Scientist: The target is Lipocalin-like domain-containing protein: MLAMSVVPSSVRAACTNHTGAGTWGFSTSGSIPAIGAVAATGIFTQDVSGKITGKQTRSLNGDIADETFTGTGTINPDCTGTATIQVFESGVLVRTTTLNVVYDDGGREARAVFTSLVLADGTSLPTIITFEARRVFPKKSD

The starting antibody Fv, with chains H: and L: each numbered sequentially, is: VH: QVQLQQPGAELVQPGTSVRLSCKASGYPFKFFNMHWVKQRPGQGLEWIGEIFIEFRFINYNEKFKTKATLTVDKSSSTAYMQLSSLTSEDSAVYYCTRKDAPTLAFAYWGQGTLVTVSA VL: DIQMTQSPASLSASVGETVTITCRASGNIGNKVAWYQQKQGKSPQLLVYNADKLADGVPSRFSGSESGTQYSLKINSLQPEDFGSYYCQHNYELPWTFGSGTKLELK

Structure prediction before any mutation:
Amino acid sequence: MLAMSVVPSSVRAACTNHTGAGTWGFSTSGSIPAIGAVAATGIFTQDVSGKITGKQTRSLNGDIADETFTGTGTINPDCTGTATIQVFESGVLVRTTTLNVVYDDGGREARAVFTSLVLADGTSLPTIITFEARRVFPKKSD
Amino acid sequence: QVQLQQPGAELVQPGTSVRLSCKASGYPFKFFNMHWVKQRPGQGLEWIGEIFIEFRFINYNEKFKTKATLTVDKSSSTAYMQLSSLTSEDSAVYYCTRKDAPTLAFAYWGQGTLVTVSA
Amino acid sequence: DIQMTQSPASLSASVGETVTITCRASGNIGNKVAWYQQKQGKSPQLLVYNADKLADGVPSRFSGSESGTQYSLKINSLQPEDFGSYYCQHNYELPWTFGSGTKLELK
Repeated sequence: MLAMSVVPSSVRAACTNHTGAGTWGFSTSGSIPAIGAVAATGIFTQDVSGKITGKQTRSLNGDIADETFTGTGTINPDCTGTATIQVFESGVLVRTTTLNVVYDDGGREARAVFTSLVLADGTSLPTIITFEARRVFPKKSD
Repeated sequence: QVQLQQPGAELVQPGTSVRLSCKASGYPFKFFNMHWVKQRPGQGLEWIGEIFIEFRFINYNEKFKTKATLTVDKSSSTAYMQLSSLTSEDSAVYYCTRKDAPTLAFAYWGQGTLVTVSA
Repeated sequence: DIQMTQSPASLSASVGETVTITCRASGNIGNKVAWYQQKQGKSPQLLVYNADKLADGVPSRFSGSESGTQYSLKINSLQPEDFGSYYCQHNYELPWTFGSGTKLELK
């Protein structure tokens, strides 16, 4: 008889695909140097496969628009990740963005910087835009 | 199908202004930048500028910054370029043109408007 | 500003010949080069983008290439519809600049 001691180790603070799953409120701010100042706020969901859907209100130099978006995210064990987001106005794709993301505070918060922005016509614009998100419905301690 | 329609010709007097039009169809106008290009006979092509239609933000070639004024009318899907203080140097064909996402190059061109500044 | 020095200014050739048109960029622009064809009285039409990619509908007798800051458009086995003017253009940084053009004429 051998009960090899397979003691489940407690896993602490490592990120998984579940770290991003849930409903998030967020804001963005910064600029597109060629165009002007930008800000946005919105809400999105991410599932355990990394699929993202959401909506936002954005301001570009005070020009307000309502937008929806879809995308995908990837989360690494070190709590870094990336996202690719397609943004729509009135059902028309208007831009695609990429972000580098960090999850912190036990996965209750995320922060990011935009790494690319490409307009519908293929124009690539440099950005200085940050993103901050918190869970809308914080989960209890796991 | 993307189409950019321009009038064929304008005959104008020196020292006046002219407003050239470019009517777009076949795509969602406000989400694509419109560009303008000048072609003088035997002198090739010069990029004048581009307008970000949704935001009405404009990048001008510095050479044309005081000569050209780019505007749009979103309701009619029409882009405009006004050329001011016309001289014989402004006699040329003027194209409106749009980039294409896969190529990042000028894939769609209007037929051009020949502007002739009378002597 | 990046300048595109295009040569030759004019070129005479017969149907069936192979011709090459070149542009030299004044700085490093990678593959950010396009080539356009303009037939007399018509607007330019895109032939090549990203230095060596054919636009949709362009016959395979056209090809683009790059070596350092030199860019070439090659037309194999010229057809009657290939005569006209050709322009290179960079899309690396503002302002976008064009080569001076090459007029390809029937010999």

Colleague: All structures and binding outcomes here are computed, not measured.

Scientist: The first design combines H:F52T and H:F57Y. H:F52 rests against target L119 and L125, and H:F57 against A34 and I35. Will the binder engage more strongly?

Colleague: No, less strongly, by prediction. No reliable pose emerges. Shrinking H:F52 may cost hydrophobic contact, but either mutation could be responsible.

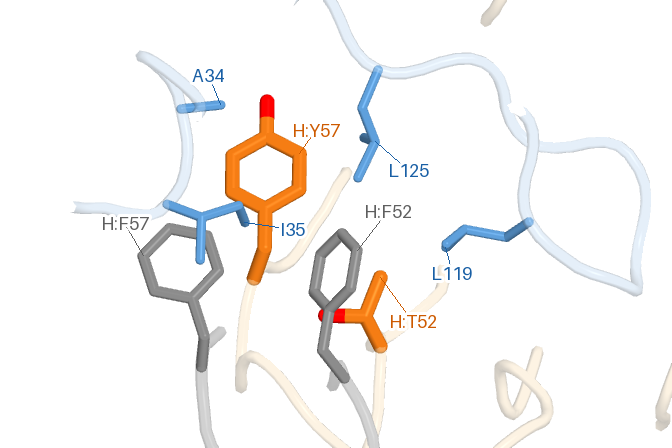
H:F52T and H:F57Y near target A34, I35, L119 and L125, with old side chains gray, new ones orange and target residues blue. Each close-up shows one of several predicted models, with close polar atoms joined by dashes; the description keeps to bonds found in a majority of the models.

Scientist: Gain, loss or no change from H:F57P alone, replacing the ring beside target A34 and I35?

Colleague: A predicted loss, with no dependable pose. Proline may distort the CDR-H2 loop.

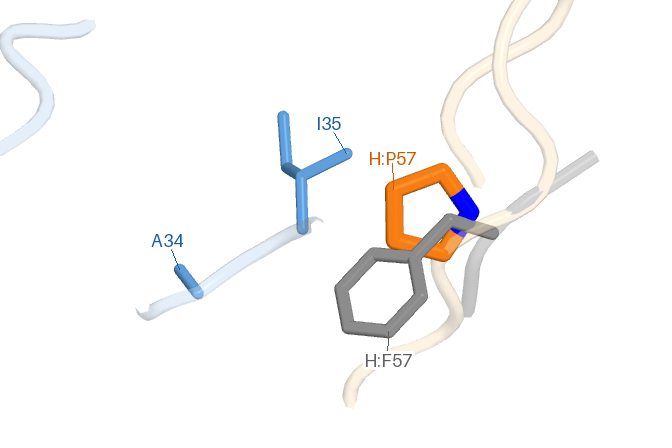
H:F57P laid onto the parent's pose, near target A34 and I35.

Scientist: H:F31 touches target E89, V92 and V94, while H:R56 has no stable partner. Would H:F31Y with H:R56K hurt the grip?

Colleague: No, it is predicted to improve it, and this becomes the parent. Tyrosine keeps those contacts and hydrogen-bonds to E89, while H:K56 remains unengaged. The new bond may help, though neither mutation is isolated.

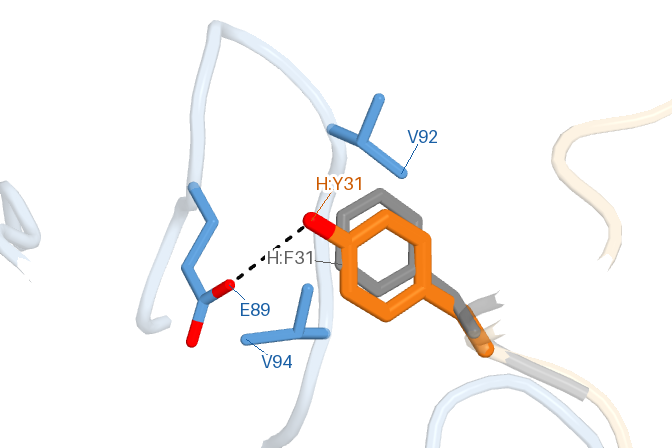
H:F31Y beside target E89, V92 and V94.

Scientist: H:Y31V, H:E54P and H:F57N replace that tyrosine, a glutamate salt-bridged to target R58, and the ring against A34 and I35. Will binding strengthen?

Colleague: No, it is expected to be far weaker. There is no trustworthy pose, but giving up both rings and the salt bridge plausibly costs too much.

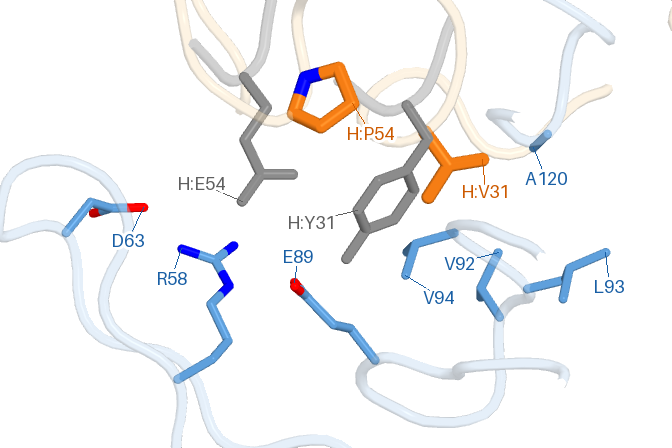
H:Y31V and H:E54P near target R58, E89, V92 and V94.

Scientist: Gain, loss or no change from H:F57H, again at target A34 and I35?

Colleague: A computed gain, and it carries forward. Histidine keeps both contacts and hydrogen-bonds to the A34 backbone. A compact polar ring seems to suit this target loop.

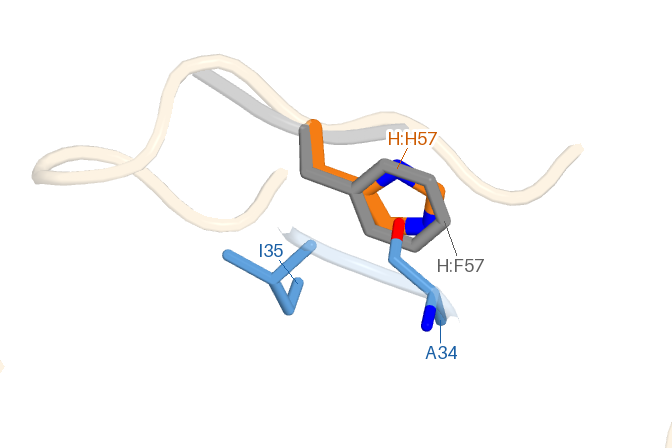
H:F57H beside target A34 and I35.

Scientist: H:Y31 bonds to target E89, and the H:N33 backbone to D121. H:E54 pairs with R58 but lies near the acidic D63 and E89. Would H:Y31A, H:N33P and H:E54Y together hurt?

Colleague: No, modelled binding improves, giving a new parent. H:A31 only grazes the target, and H:P33 meets L119 and D121. H:Y54 lies against V94 and L119, hydrogen-bonding to the V94 backbone and, through its own backbone, to R58. H:K30 now reaches E89 and V92, though H:F52 and H:H57 lose some packing. Relieving charge repulsion may contribute, but no single mutation can take the credit.

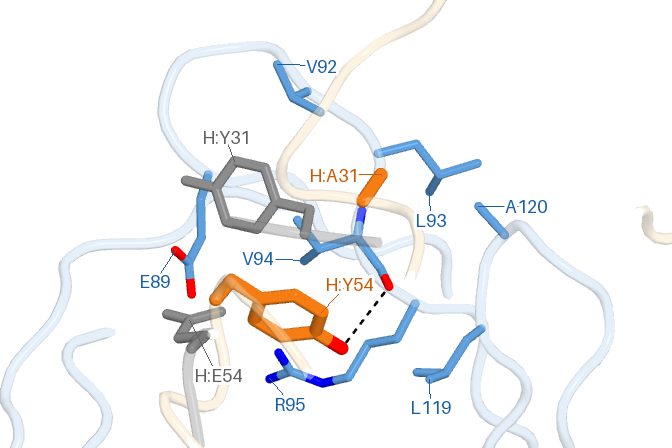
H:E54Y and H:Y31A near target E89, V92, V94 and L119.

Scientist: Next come H:F32Y, H:Y54D and H:K56E. H:F32 touches target A120 and D121, H:Y54 covers V94 and L119, and H:K56 now forms a salt bridge with D63. Will this engage more strongly?

Colleague: No, less strongly, in the prediction. H:Y32 keeps its neighbors, but H:E56 loses D63, and H:D54 pairs with R58 while sitting near E67 and E89. Added acids probably suit this acidic surface poorly.

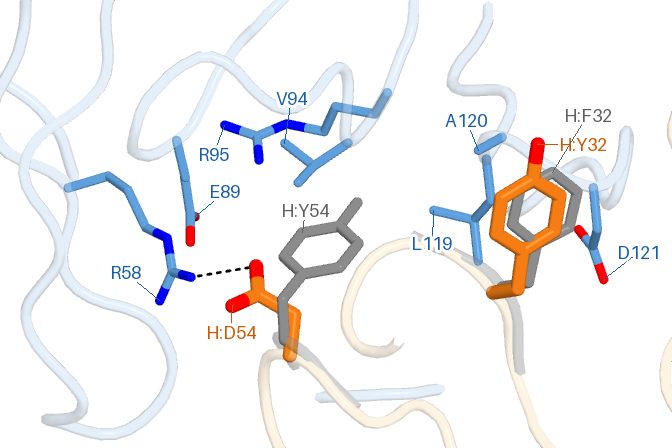
H:Y54D and H:F32Y near target R58, E89, A120 and D121.

Scientist: H:F55 nestles among target I32, I35, L60, L119 and L125. Gain, loss or no change from H:F55Y?

Colleague: A predicted gain, so it joins the parent. The ring retains I35, L60 and L119 and adds hydrogen bonds to R95 and the V94 backbone. H:Y54 trades its backbone bond to R58 for side-chain bonds to R58 and E67. Tyrosine may fit this hydrophobic patch and its polar rim better.

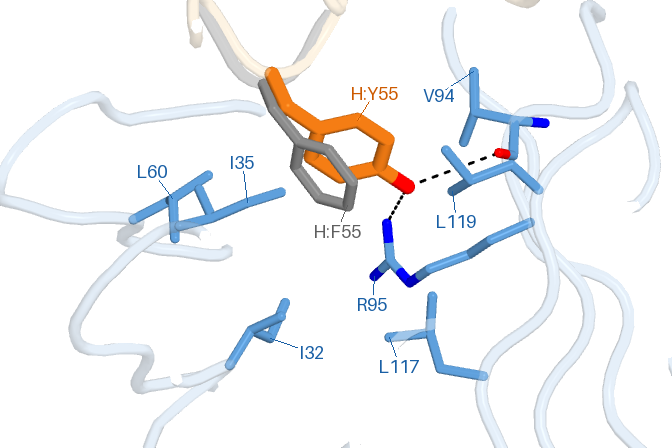
H:F55Y among target I35, L60, V94, R95 and L119.

Scientist: Would H:Y55E, replacing that ring against target I35, L60 and L119, hurt the grip?

Colleague: Yes, predicted binding weakens greatly, and the pose becomes uncertain. Burying a charge among hydrophobic side chains is probably costly.

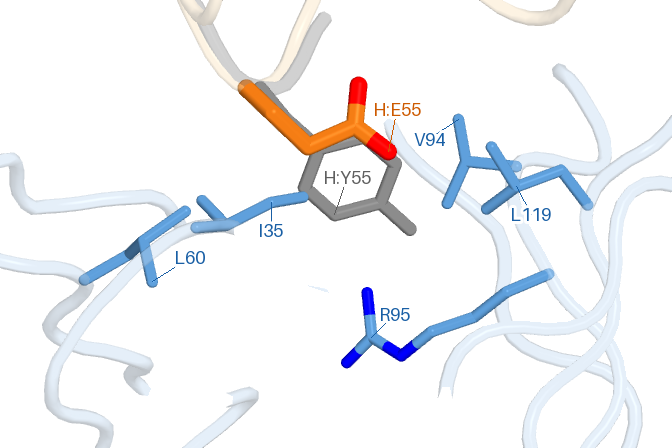
H:Y55E laid onto the parent's pose, near target I35, L60 and L119.

Scientist: Will H:Y55M, in the same patch, let the binder engage more strongly?

Colleague: No, about as strongly, by prediction, so tyrosine stays. Methionine contacts target I35, L60, L119 and L125 without tyrosine's hydrogen bonds, and H:Y54 loses its bonds to R58 and E67. Flexible hydrophobic packing apparently compensates.

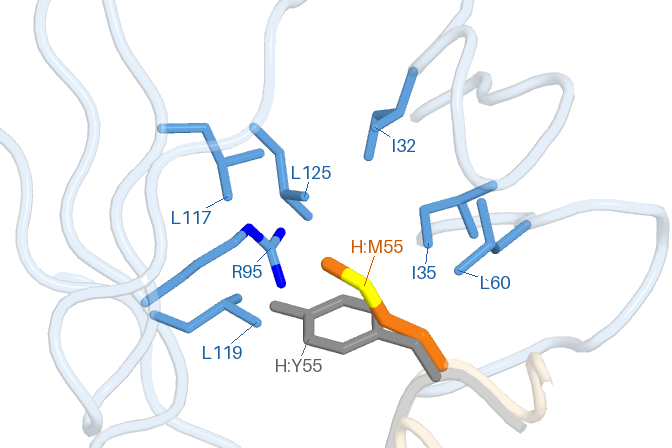
H:Y55M among target I35, L60, L119 and L125.

Scientist: In CDR-H3, H:D100 brushes target D121 and H:L104 rests on G122. Gain, loss or no change from H:D100P with H:L104D?

Colleague: A modelled loss. H:P100 still only skims D121, H:D104 leaves G122, and H:K99 loses its D121 contact. An acid may be unwelcome near D121, or proline may alter the loop.

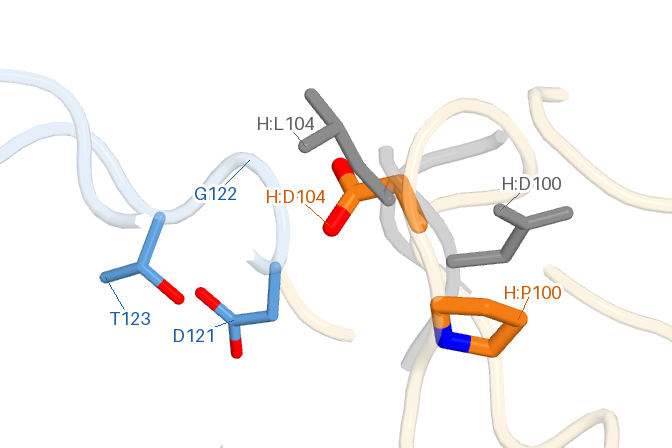
H:L104D and H:D100P near target D121, G122 and T123.

Scientist: H:K30 holds target E89 by a salt bridge and a bond to its backbone, and touches V92. H:A31 grazes V92, L93 and A120. Would H:K30T with H:A31Y hurt?

Colleague: Yes, severely, the prediction says, leaving no reliable pose. Tyrosine was acceptable at H:31 earlier, so losing lysine may matter, or the ring may no longer fit beside H:Y54.

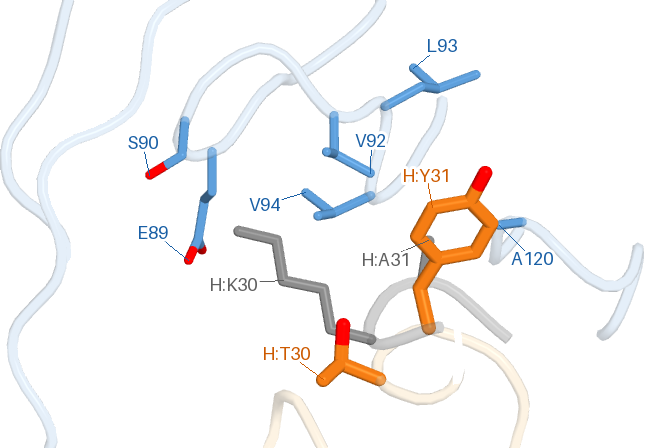
H:A31Y and H:K30T near target E89, V92 and V94.

Scientist: H:F32 contacts target A120 and D121, and H:P33 contacts D121. Will H:F32V with H:P33L strengthen binding?

Colleague: No, computed binding is far weaker. H:V32 keeps only D121, while H:L33 bonds to D121 through its backbone and touches T123. The pose shifts and H:K30 loses E89 and V92, suggesting that the parent's pair helps position CDR-H1.

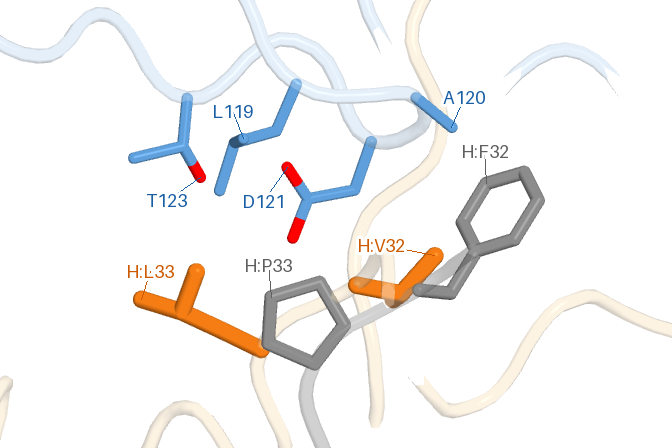
H:P33L and H:F32V near target A120, D121 and T123.

Scientist: H:F32W enlarges that same ring, and H:A101I replaces an alanine bonded backbone to backbone with target D121. Gain, loss or no change?

Colleague: A large predicted loss. H:W32 retains A120 and D121. H:I101 touches D121 and G122 but lacks the backbone bond, and H:K99 loses D121. Crowding is plausible, though these modest contact changes don't fully explain such a drop.

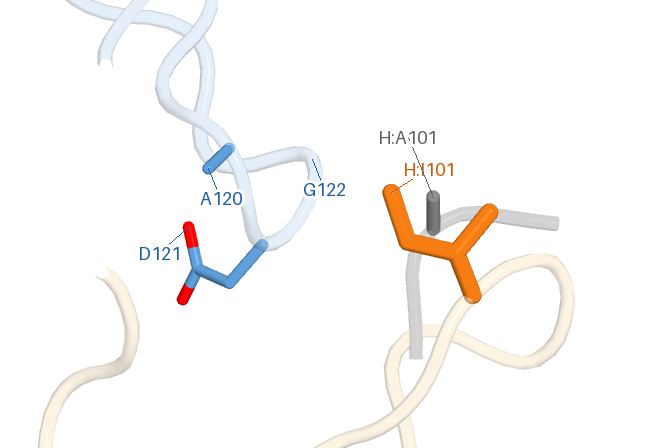
H:A101I beside target A120, D121 and G122.

Scientist: H:Y54 bonds to target R58 and E67, while H:Y55 fills the hydrophobic patch and bonds to V94 and R95. Would H:Y54F with H:Y55A hurt?

Colleague: Yes, it is expected to weaken binding. H:F54 touches V94 and L119 and bonds to R58 through its backbone, while H:A55 reaches only I35 and L60. H:K30 also loses contacts. Both missing hydroxyls and reduced packing could contribute.

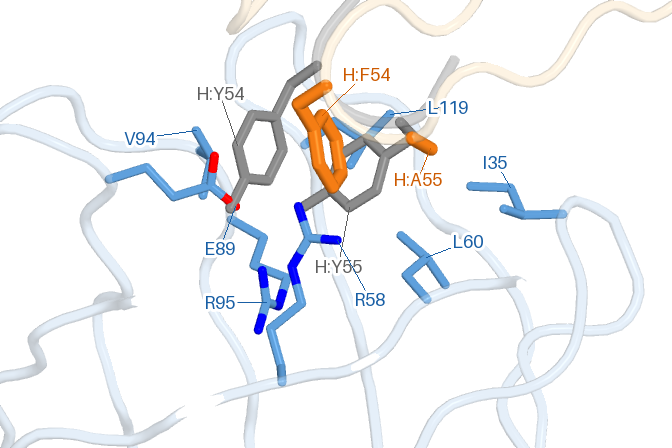
H:Y54F and H:Y55A near target I35, R58, L60, V94 and L119.

Scientist: Which design is best overall?

Colleague: The one carrying H:F31A, H:N33P, H:E54Y, H:F55Y, H:R56K and H:F57H. It has a confidently modelled interface and is predicted to bind far better than the start: VH: QVQLQQPGAELVQPGTSVRLSCKASGYPFKAFPMHWVKQRPGQGLEWIGEIFIYYKHINYNEKFKTKATLTVDKSSSTAYMQLSSLTSEDSAVYYCTRKDAPTLAFAYWGQGTLVTVSA VL: DIQMTQSPASLSASVGETVTITCRASGNIGNKVAWYQQKQGKSPQLLVYNADKLADGVPSRFSGSESGTQYSLKINSLQPEDFGSYYCQHNYELPWTFGSGTKLELK

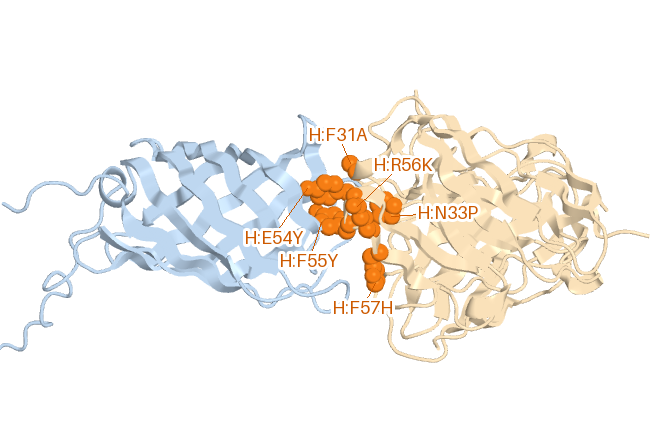
The final complex, with the target pale blue, the binder pale orange and mutated side chains as orange spheres.

Scientist: What does this target want from a binder?

Colleague: The predictions favor a substantial uncharged side chain at H:55, tyrosine or methionine, against target I35, L60 and L119. Around it, they favor H:F52 on L119 and L125, H:Y54 bonding to R58 and E67, a positive H:K56 beside D63, and the polar ring of H:H57 at A34 and I35.

They also favor keeping H:K30 at target E89, with H:F32, H:P33, H:K99, a small H:A101 and a hydrophobic H:L104 around the D121 loop. Only H:55 and H:57 were changed alone, so the other preferences are less certain. The predictions argue against an acid at H:55 and proline at H:57 and, more tentatively, against acids at H:54, H:56 or H:104 and extra bulk beside target D121.